The target is a PAS domain S-box protein from Actinomycetes: MTTSHATAIAELAEHLKPVLEESPDGVYLWLDEQNKVCNQRLAKMFGYDVDEWEAIDDFASTLIADESRAQYVWNYQNHVGRLQYPVTFRFRGKRKDGSTFAAETDMIPLTYRGHVVAYHFVRRVGE

The starting design is a 66-residue minibinder: SNEEILERIRDWIIKFFQGLKELIPLSDEEIENILEVFLRRKRDYFKSPEDMEEMLQELLEILIKQ

Predicted complex (target, then binder):
């Protein structure tokens, strides 16, 4: 029996967030627009506080630069929704102030209590 | 130094997988695939591909055989 998305993300956050805060990368876990969590490094990378980042309603249009959006969504749909297989790819992120930056993410899909959660490990890369 | 960075990453990987395995049953293949992702992005920190492979095998022994 699967739990709700809200219950699943809360359980993952309670258990994993301390170790995720120690990560050398920015990290986020994504179930859906209303059920996602990140570490401080990830939020700061995009120019947000953690609470602001976790409350974003339109993830792709808000955080992913226009030129990277189609590729970003395709990678999510293909590797999380269909193949459930890790992928590493480069993209341009968009900060709260509208500026963009080059980044790389390791996107790792893992099932928790019947939900496929996307684990992202994100770092800035040289331009 | 590169060695200090690699040691911090190694220790973090162990903590992450220890935490993750308490919640998620991971197959040996899943562990190996994730480790390869984590280590590949740090390829340039290793003195050689052989040193990277050595850390991969050490981590597999710790995480799979425990």
């Amino acid at each position: 029996m699967t739990t709700s998305h809200a219950t699943a993300i809360a359980e993952l956050a309670e258990h994993l967030k301390p170790v995720l805060e120690e990560s050398p990368d920015g990290v986020y876990l994504w179930l859906d627009e209303q059920n996602k969590v990140c570490n401080q490094r990830l939020a700061k990378m995009f120019g947000y506080d953690v609470d602001e980042w976790e409350a974003i309603d339109d993830f792709a249009s808000t955080l992913i630069a226009d030129e990277s959006r189609a590729q970003y969504v395709w990678n999510y749909q293909n590797h999380v929704g269909r193949l459930q297989y890790p992928v590493t790819f480069r993209f341009r992120g968009k900060r709260k102030d509208g500026s963009t930056f080059a980044a790389e993410t390791d996107m790792i899909p893992l099932t928790y209590r019947g939900h496929v959660v996307a684990y992202h490990f994100v770092r800035r890369v040289g331009e | 130094s590169n060695e200090e960075i690699l040691e911090r990453i190694r220790d973090w990987i162990i903590k992450f997988f220890q935490g993750l395995k308490e919640l998620i049953p991971l197959s040996d293949e899943e562990i190996e695939n994730i480790l390869e992702v984590f280590l590949r992005r740090k390829r340039d920190y290793f003195k050689s591909p052989e040193d990277m492979e050595e850390m991969l095998q050490e981590l597999l022994e710790i995480l799979i055989k425990q």

The site spans a target helix carrying L12, H15, V19, L20 and E22, and strands carrying D106, I108, L110, Y112, Y119, F121 and R123. Its largely hydrophobic middle is flanked by charged residues. The binder's first helix lies against the target helix and nearby strands, while its second lies across the strands.

All structures and binding outcomes here are computed, and none has been measured. Each design is compared with the current lead, initially the starting sequence, and mutations always refer to the binder.

By the model's reckoning, L26F+N33D binds far more weakly than the current lead. Loop residue L26 only grazes target L110, and N33, on the second helix, only grazes target Y85. The variant has no reliable placement on the target. Such light contacts do not explain the loss, and the effects of the two mutations cannot be separated.

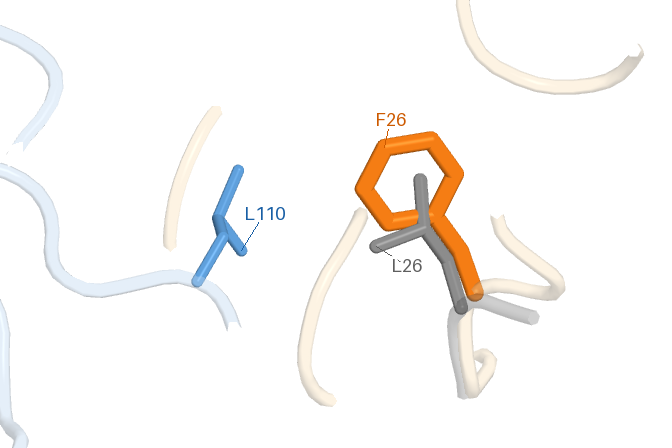
L26F beside target L110, with the old side chain gray, the new one orange and target residues blue. Throughout, dashed lines are the polar contacts of just the one model drawn; the discussion ignores those that don't recur across predictions.

Swapped into the current lead, L20F severely impairs predicted binding. The binder's L20, on the first helix, rests against target L110 and Y119. With phenylalanine, the model finds no convincing complex. Both side chains are hydrophobic, so the larger, flat ring probably has the wrong shape for this space.

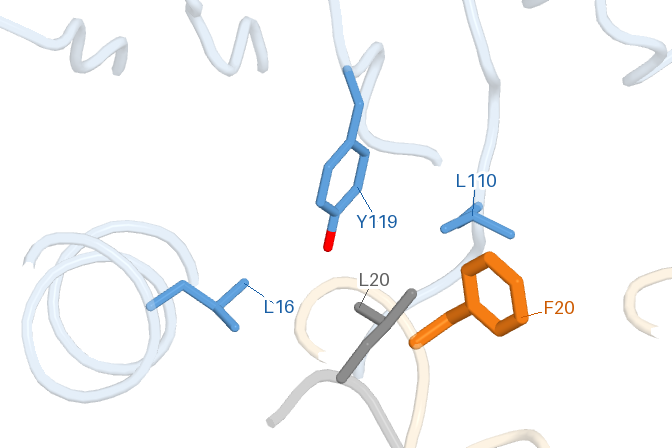
L20F with target L16, L110 and Y119.

K15H, on evaluation, is expected to bind much more weakly than the current lead. K15 extends from the first helix to form a salt bridge with target E22. Histidine is shorter and mostly uncharged at neutral pH, so losing that bridge may be why the binding arrangement becomes uncertain.

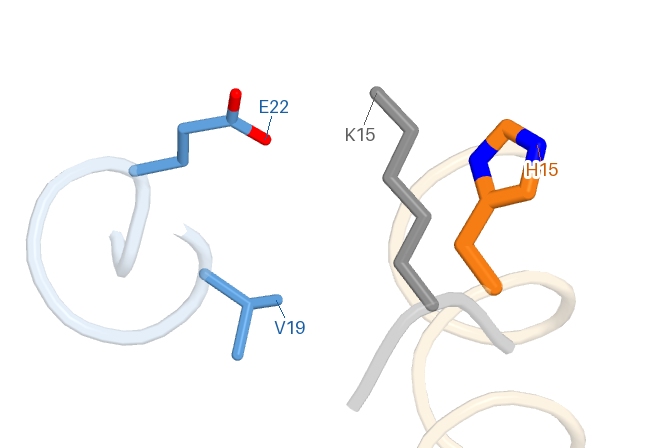
K15H with target V19 and E22.

According to the prediction, I34W makes the binder far worse at holding the target. I34, on the second helix, sits against target I108 and L110. Tryptophan yields no dependable complex, perhaps because its double ring needs more room than these aliphatic neighbors leave.

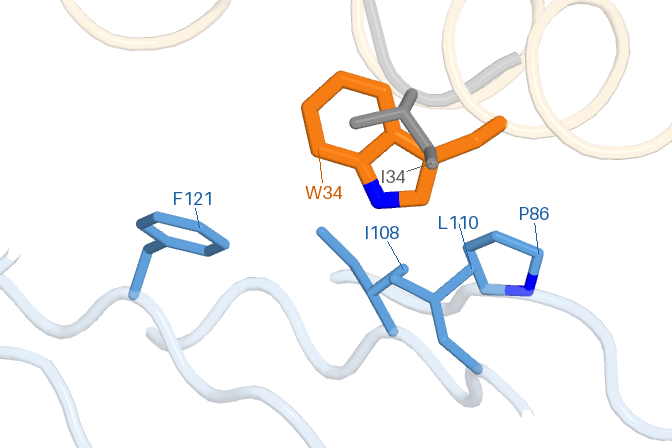
I34W with target P86, I108, L110 and F121.

Against the target, V37Y+R41Y is predicted to perform far worse than the current lead. On the second helix, V37 touches target D106, while R41 forms a salt bridge with D106 and lies against the like-charged target R123. The variant cannot be placed with confidence. It both adds aromatic bulk and removes a charge, and either could matter.

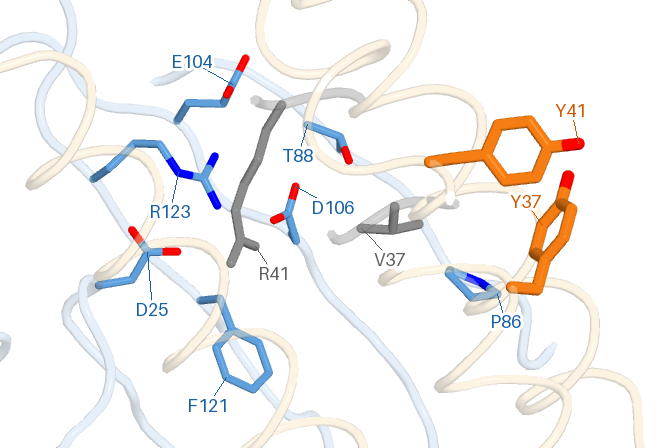
V37Y+R41Y with target P86, T88, D106 and R123.

When F16Y+E22I is assessed, its computed binding falls far below the current lead's. Both positions are on the first helix, where F16 nestles against target V19, L20 and F121, and the binder's E22 just brushes target H15. No trustworthy complex emerges, and this design alone cannot say which mutation is responsible.

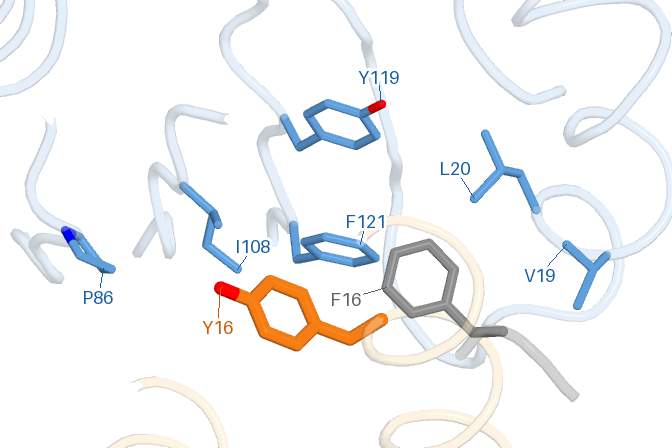
F16Y, from F16Y+E22I, with target V19, L20, Y119 and F121.

By the model's estimate, F16Y on its own is a far weaker binder than the current lead. The complex is again unresolved, so this mutation is enough to cause a large loss without E22I. Tyrosine adds only a hydroxyl, but among target V19, L20 and F121, that group may find neither room nor a hydrogen-bonding partner.

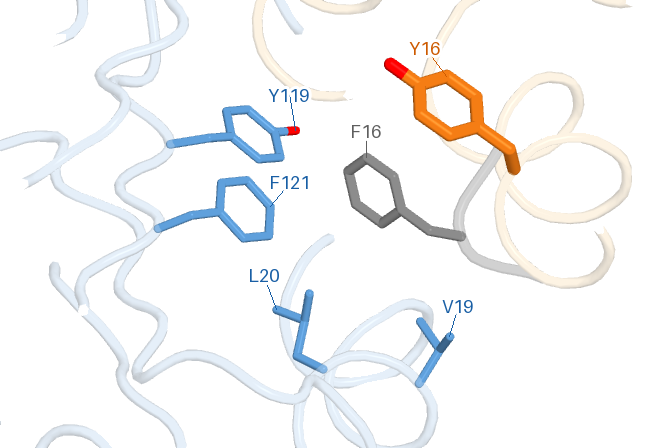
F16Y with target V19, L20, Y119 and F121.

Introduced alone into the current lead, V37Y impairs predicted binding. Where valine touches only target D106, tyrosine also reaches P86 and V87, and hydrogen bonds to T88 and to the backbone of V87 and T88. Elsewhere, however, the binder's L20 loses contact with target L110. The ring may shift the binder, gaining polar contacts at the edge at the expense of central packing. A longer list of contacts need not mean a better design.

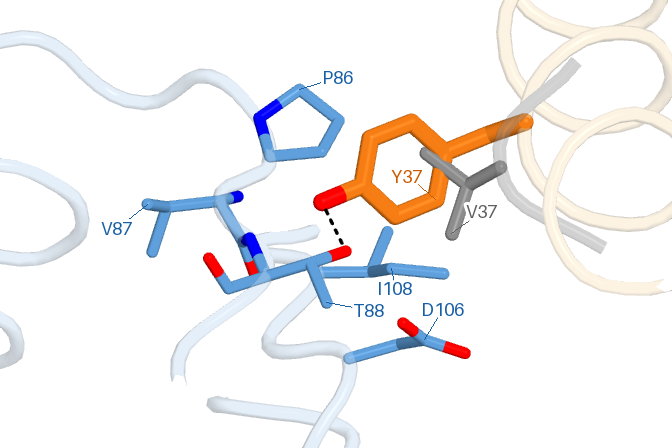
V37Y with target P86, V87, T88 and D106.

Evaluating I34R+R41A gives far weaker predicted binding than the current lead, with no settled position for the binder. Arginine puts a charge where I34 meets hydrophobic target I108 and L110, while alanine cannot keep R41's salt bridge to target D106. Either change could be costly, and neither is isolated here.

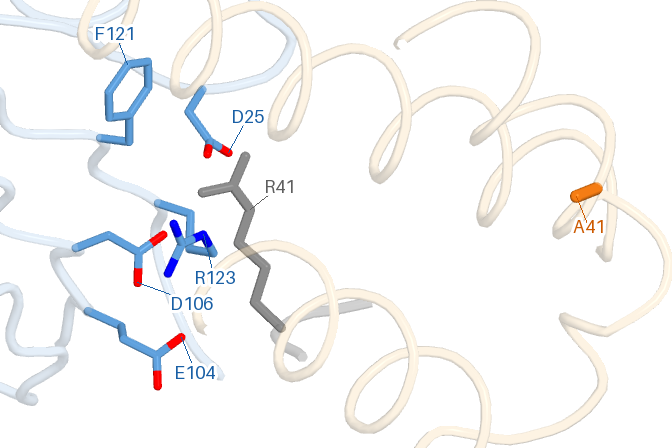
R41A, from I34R+R41A, with target D106, F121 and R123.

The prediction is that F16P leaves the binder much worse at holding the target. No credible complex is found. Proline removes the ring that meets target V19, L20 and F121, and it lacks the backbone NH that a helix needs, so both packing and fold may suffer.

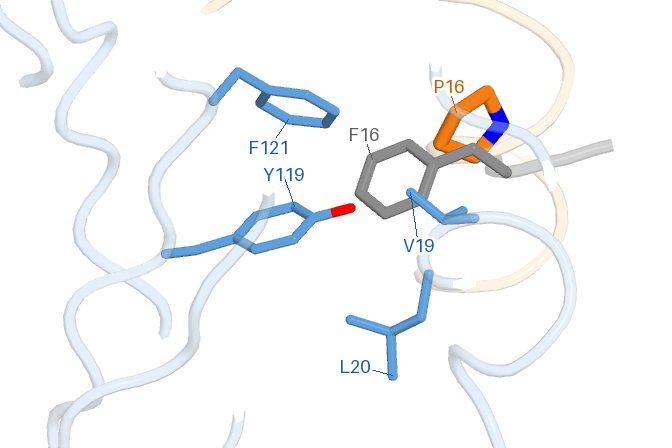
F16P with target V19, L20, Y119 and F121.

Against the target, F16H+R41E fares far worse in the model than the current lead, and its placement is uncertain. Histidine brings a polar ring to the hydrophobic patch that F16 covers. Glutamate might suit target R123, but it replaces the salt bridge to target D106 with a possible repulsion. The blame cannot be divided between them.

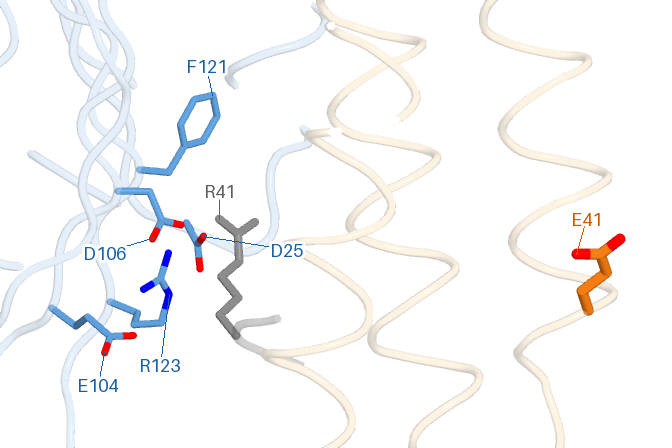
R41E, from F16H+R41E, with target E104, D106 and R123.

Assessed next, L23M is predicted to outperform the current lead. L23, at the end of the first helix, contacts target L12, H15 and Y112. Methionine keeps all of these and also reaches target E11. Its longer, unbranched side chain can probably follow the surface further while staying hydrophobic. This design becomes the current lead.

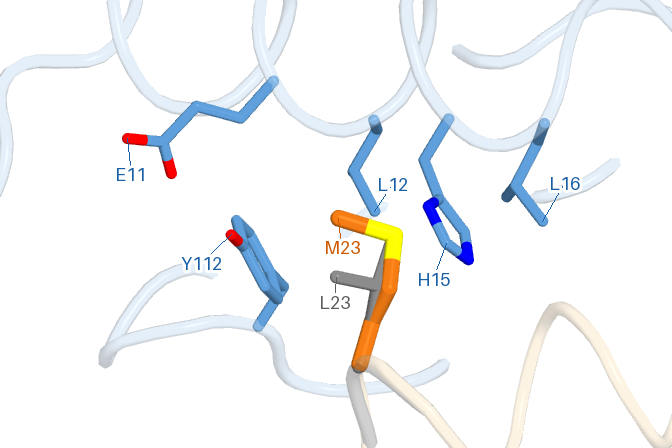
L23M with target E11, L12, H15 and Y112.

As the model reckons it, W12F is a much weaker binder than the current lead. W12, on the first helix, lies against target V19, E22, S23, P24 and F121, and hydrogen bonds to the backbone of V19. Phenylalanine is smaller and has no ring NH to donate that bond, which may explain why no confident complex forms.

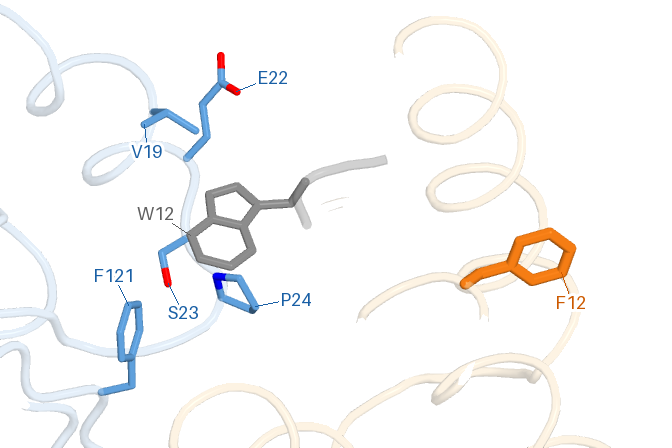
W12F with target V19, E22, S23, P24 and F121.

Swapped into the current lead, I9A+R41T boosts predicted binding. Position 9, on the first helix, has no lasting target contact before or after. At position 41, threonine trades the salt bridge with target D106 for a hydrogen bond and still touches target R123, now without a like charge. Relieving that repulsion while keeping a partner for D106 is a plausible benefit, though I9A could contribute indirectly and neither mutation is tested alone. Both are carried forward with L23M as the current lead.

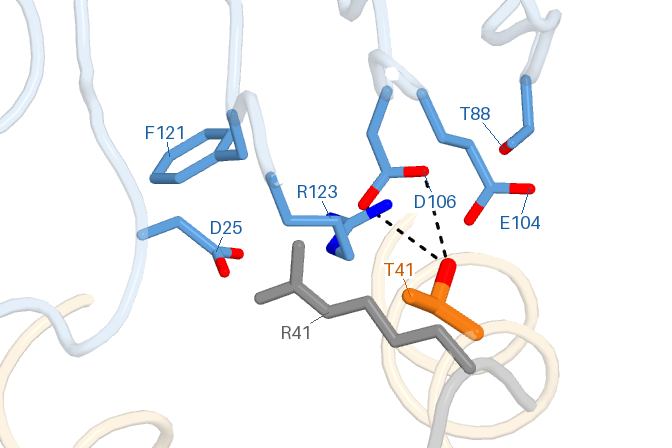
R41T, from I9A+R41T, with target D106, F121 and R123.

On evaluation, E29K is expected to bind about as strongly as the current lead. Neither glutamate nor lysine at this second-helix position makes steady contact with the target, which probably explains why reversing the charge matters so little. The mutation is not kept.

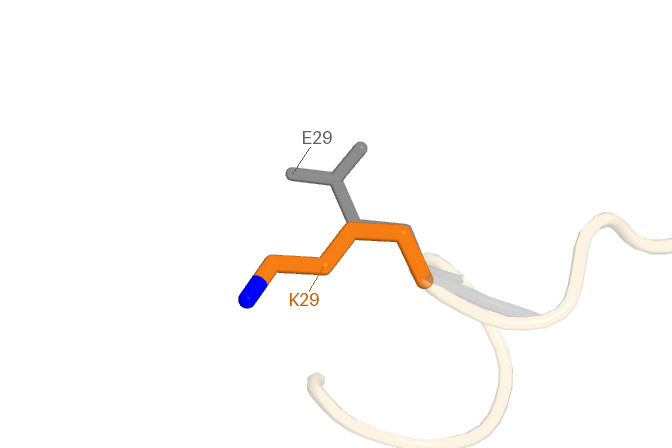
E29K, with no target residue close enough to be drawn.

According to the model, F38R makes the binder far worse at holding the target. F38, on the second helix, presses against target I108 and F121. With arginine there is no reliable bound arrangement, probably because a charged group is poorly accommodated on this nonpolar surface.

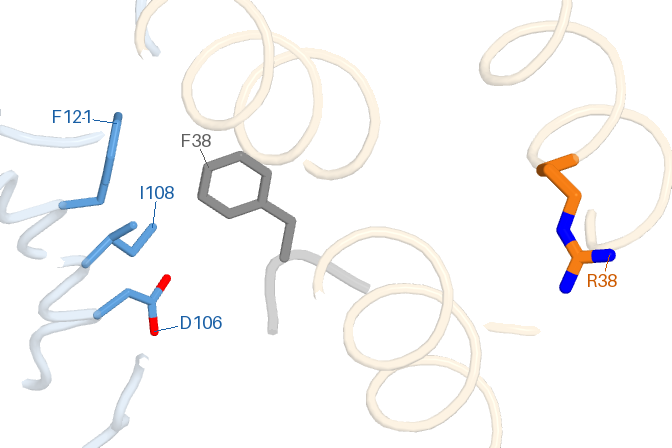
F38R with target D106, I108 and F121.

Against the target, W12F, now added to L23M+I9A+R41T, performs far worse in the prediction than the current lead. Tryptophan in this background still hydrogen bonds to the backbone of target V19 and contacts V19, E22, S23 and F121. Phenylalanine again leaves the complex uncertain, suggesting that the gains elsewhere do not replace tryptophan's size or hydrogen bond.

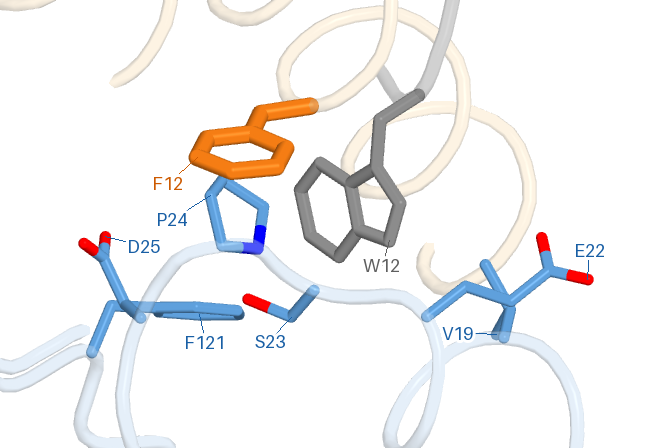
W12F with target V19, E22, S23 and F121.

The best design overall is I9A+L23M+R41T, which has a confidently modelled interface and far better predicted binding than the start: SNEEILERARDWIIKFFQGLKEMIPLSDEEIENILEVFLRTKRDYFKSPEDMEEMLQELLEILIKQ

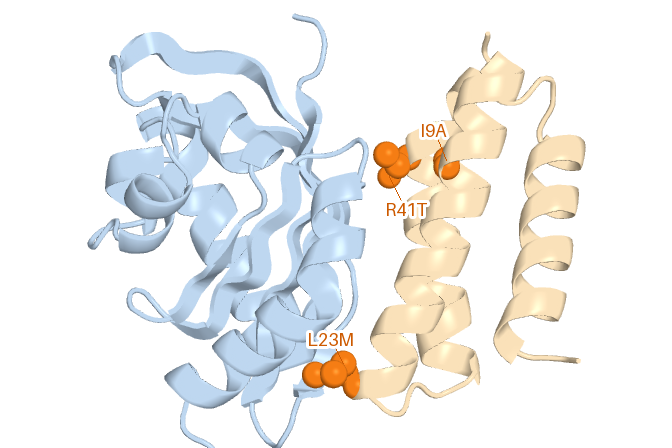
The final complex, with the target pale blue, the binder pale orange and side chains that differ from the start as orange spheres.

For this target, the predictions favor a closely fitted hydrophobic center. On the binder's first helix, that means phenylalanine at 16 against target V19, L20 and F121, and leucine at 20 against target L110 and Y119. On the second, it means isoleucine at 34 against target I108 and L110, and phenylalanine at 38 against target I108 and F121. Extra bulk at 20 or 34, tyrosine or proline at 16, and arginine at 38 are all disfavored.

Around that center, the predictions favor tryptophan at 12 with its hydrogen bond to the target backbone, lysine at 15 opposite target E22, and flexible methionine at 23 reaching toward target E11. Compact valine is preferred to tyrosine at 37. At 41, a small, neutral hydrogen-bonding side chain appears to suit the neighboring opposite charges of target D106 and R123, although threonine's advantage is seen only together with I9A. Above all, the predictions argue against gaining contacts at the rim if doing so loosens the packing in the middle.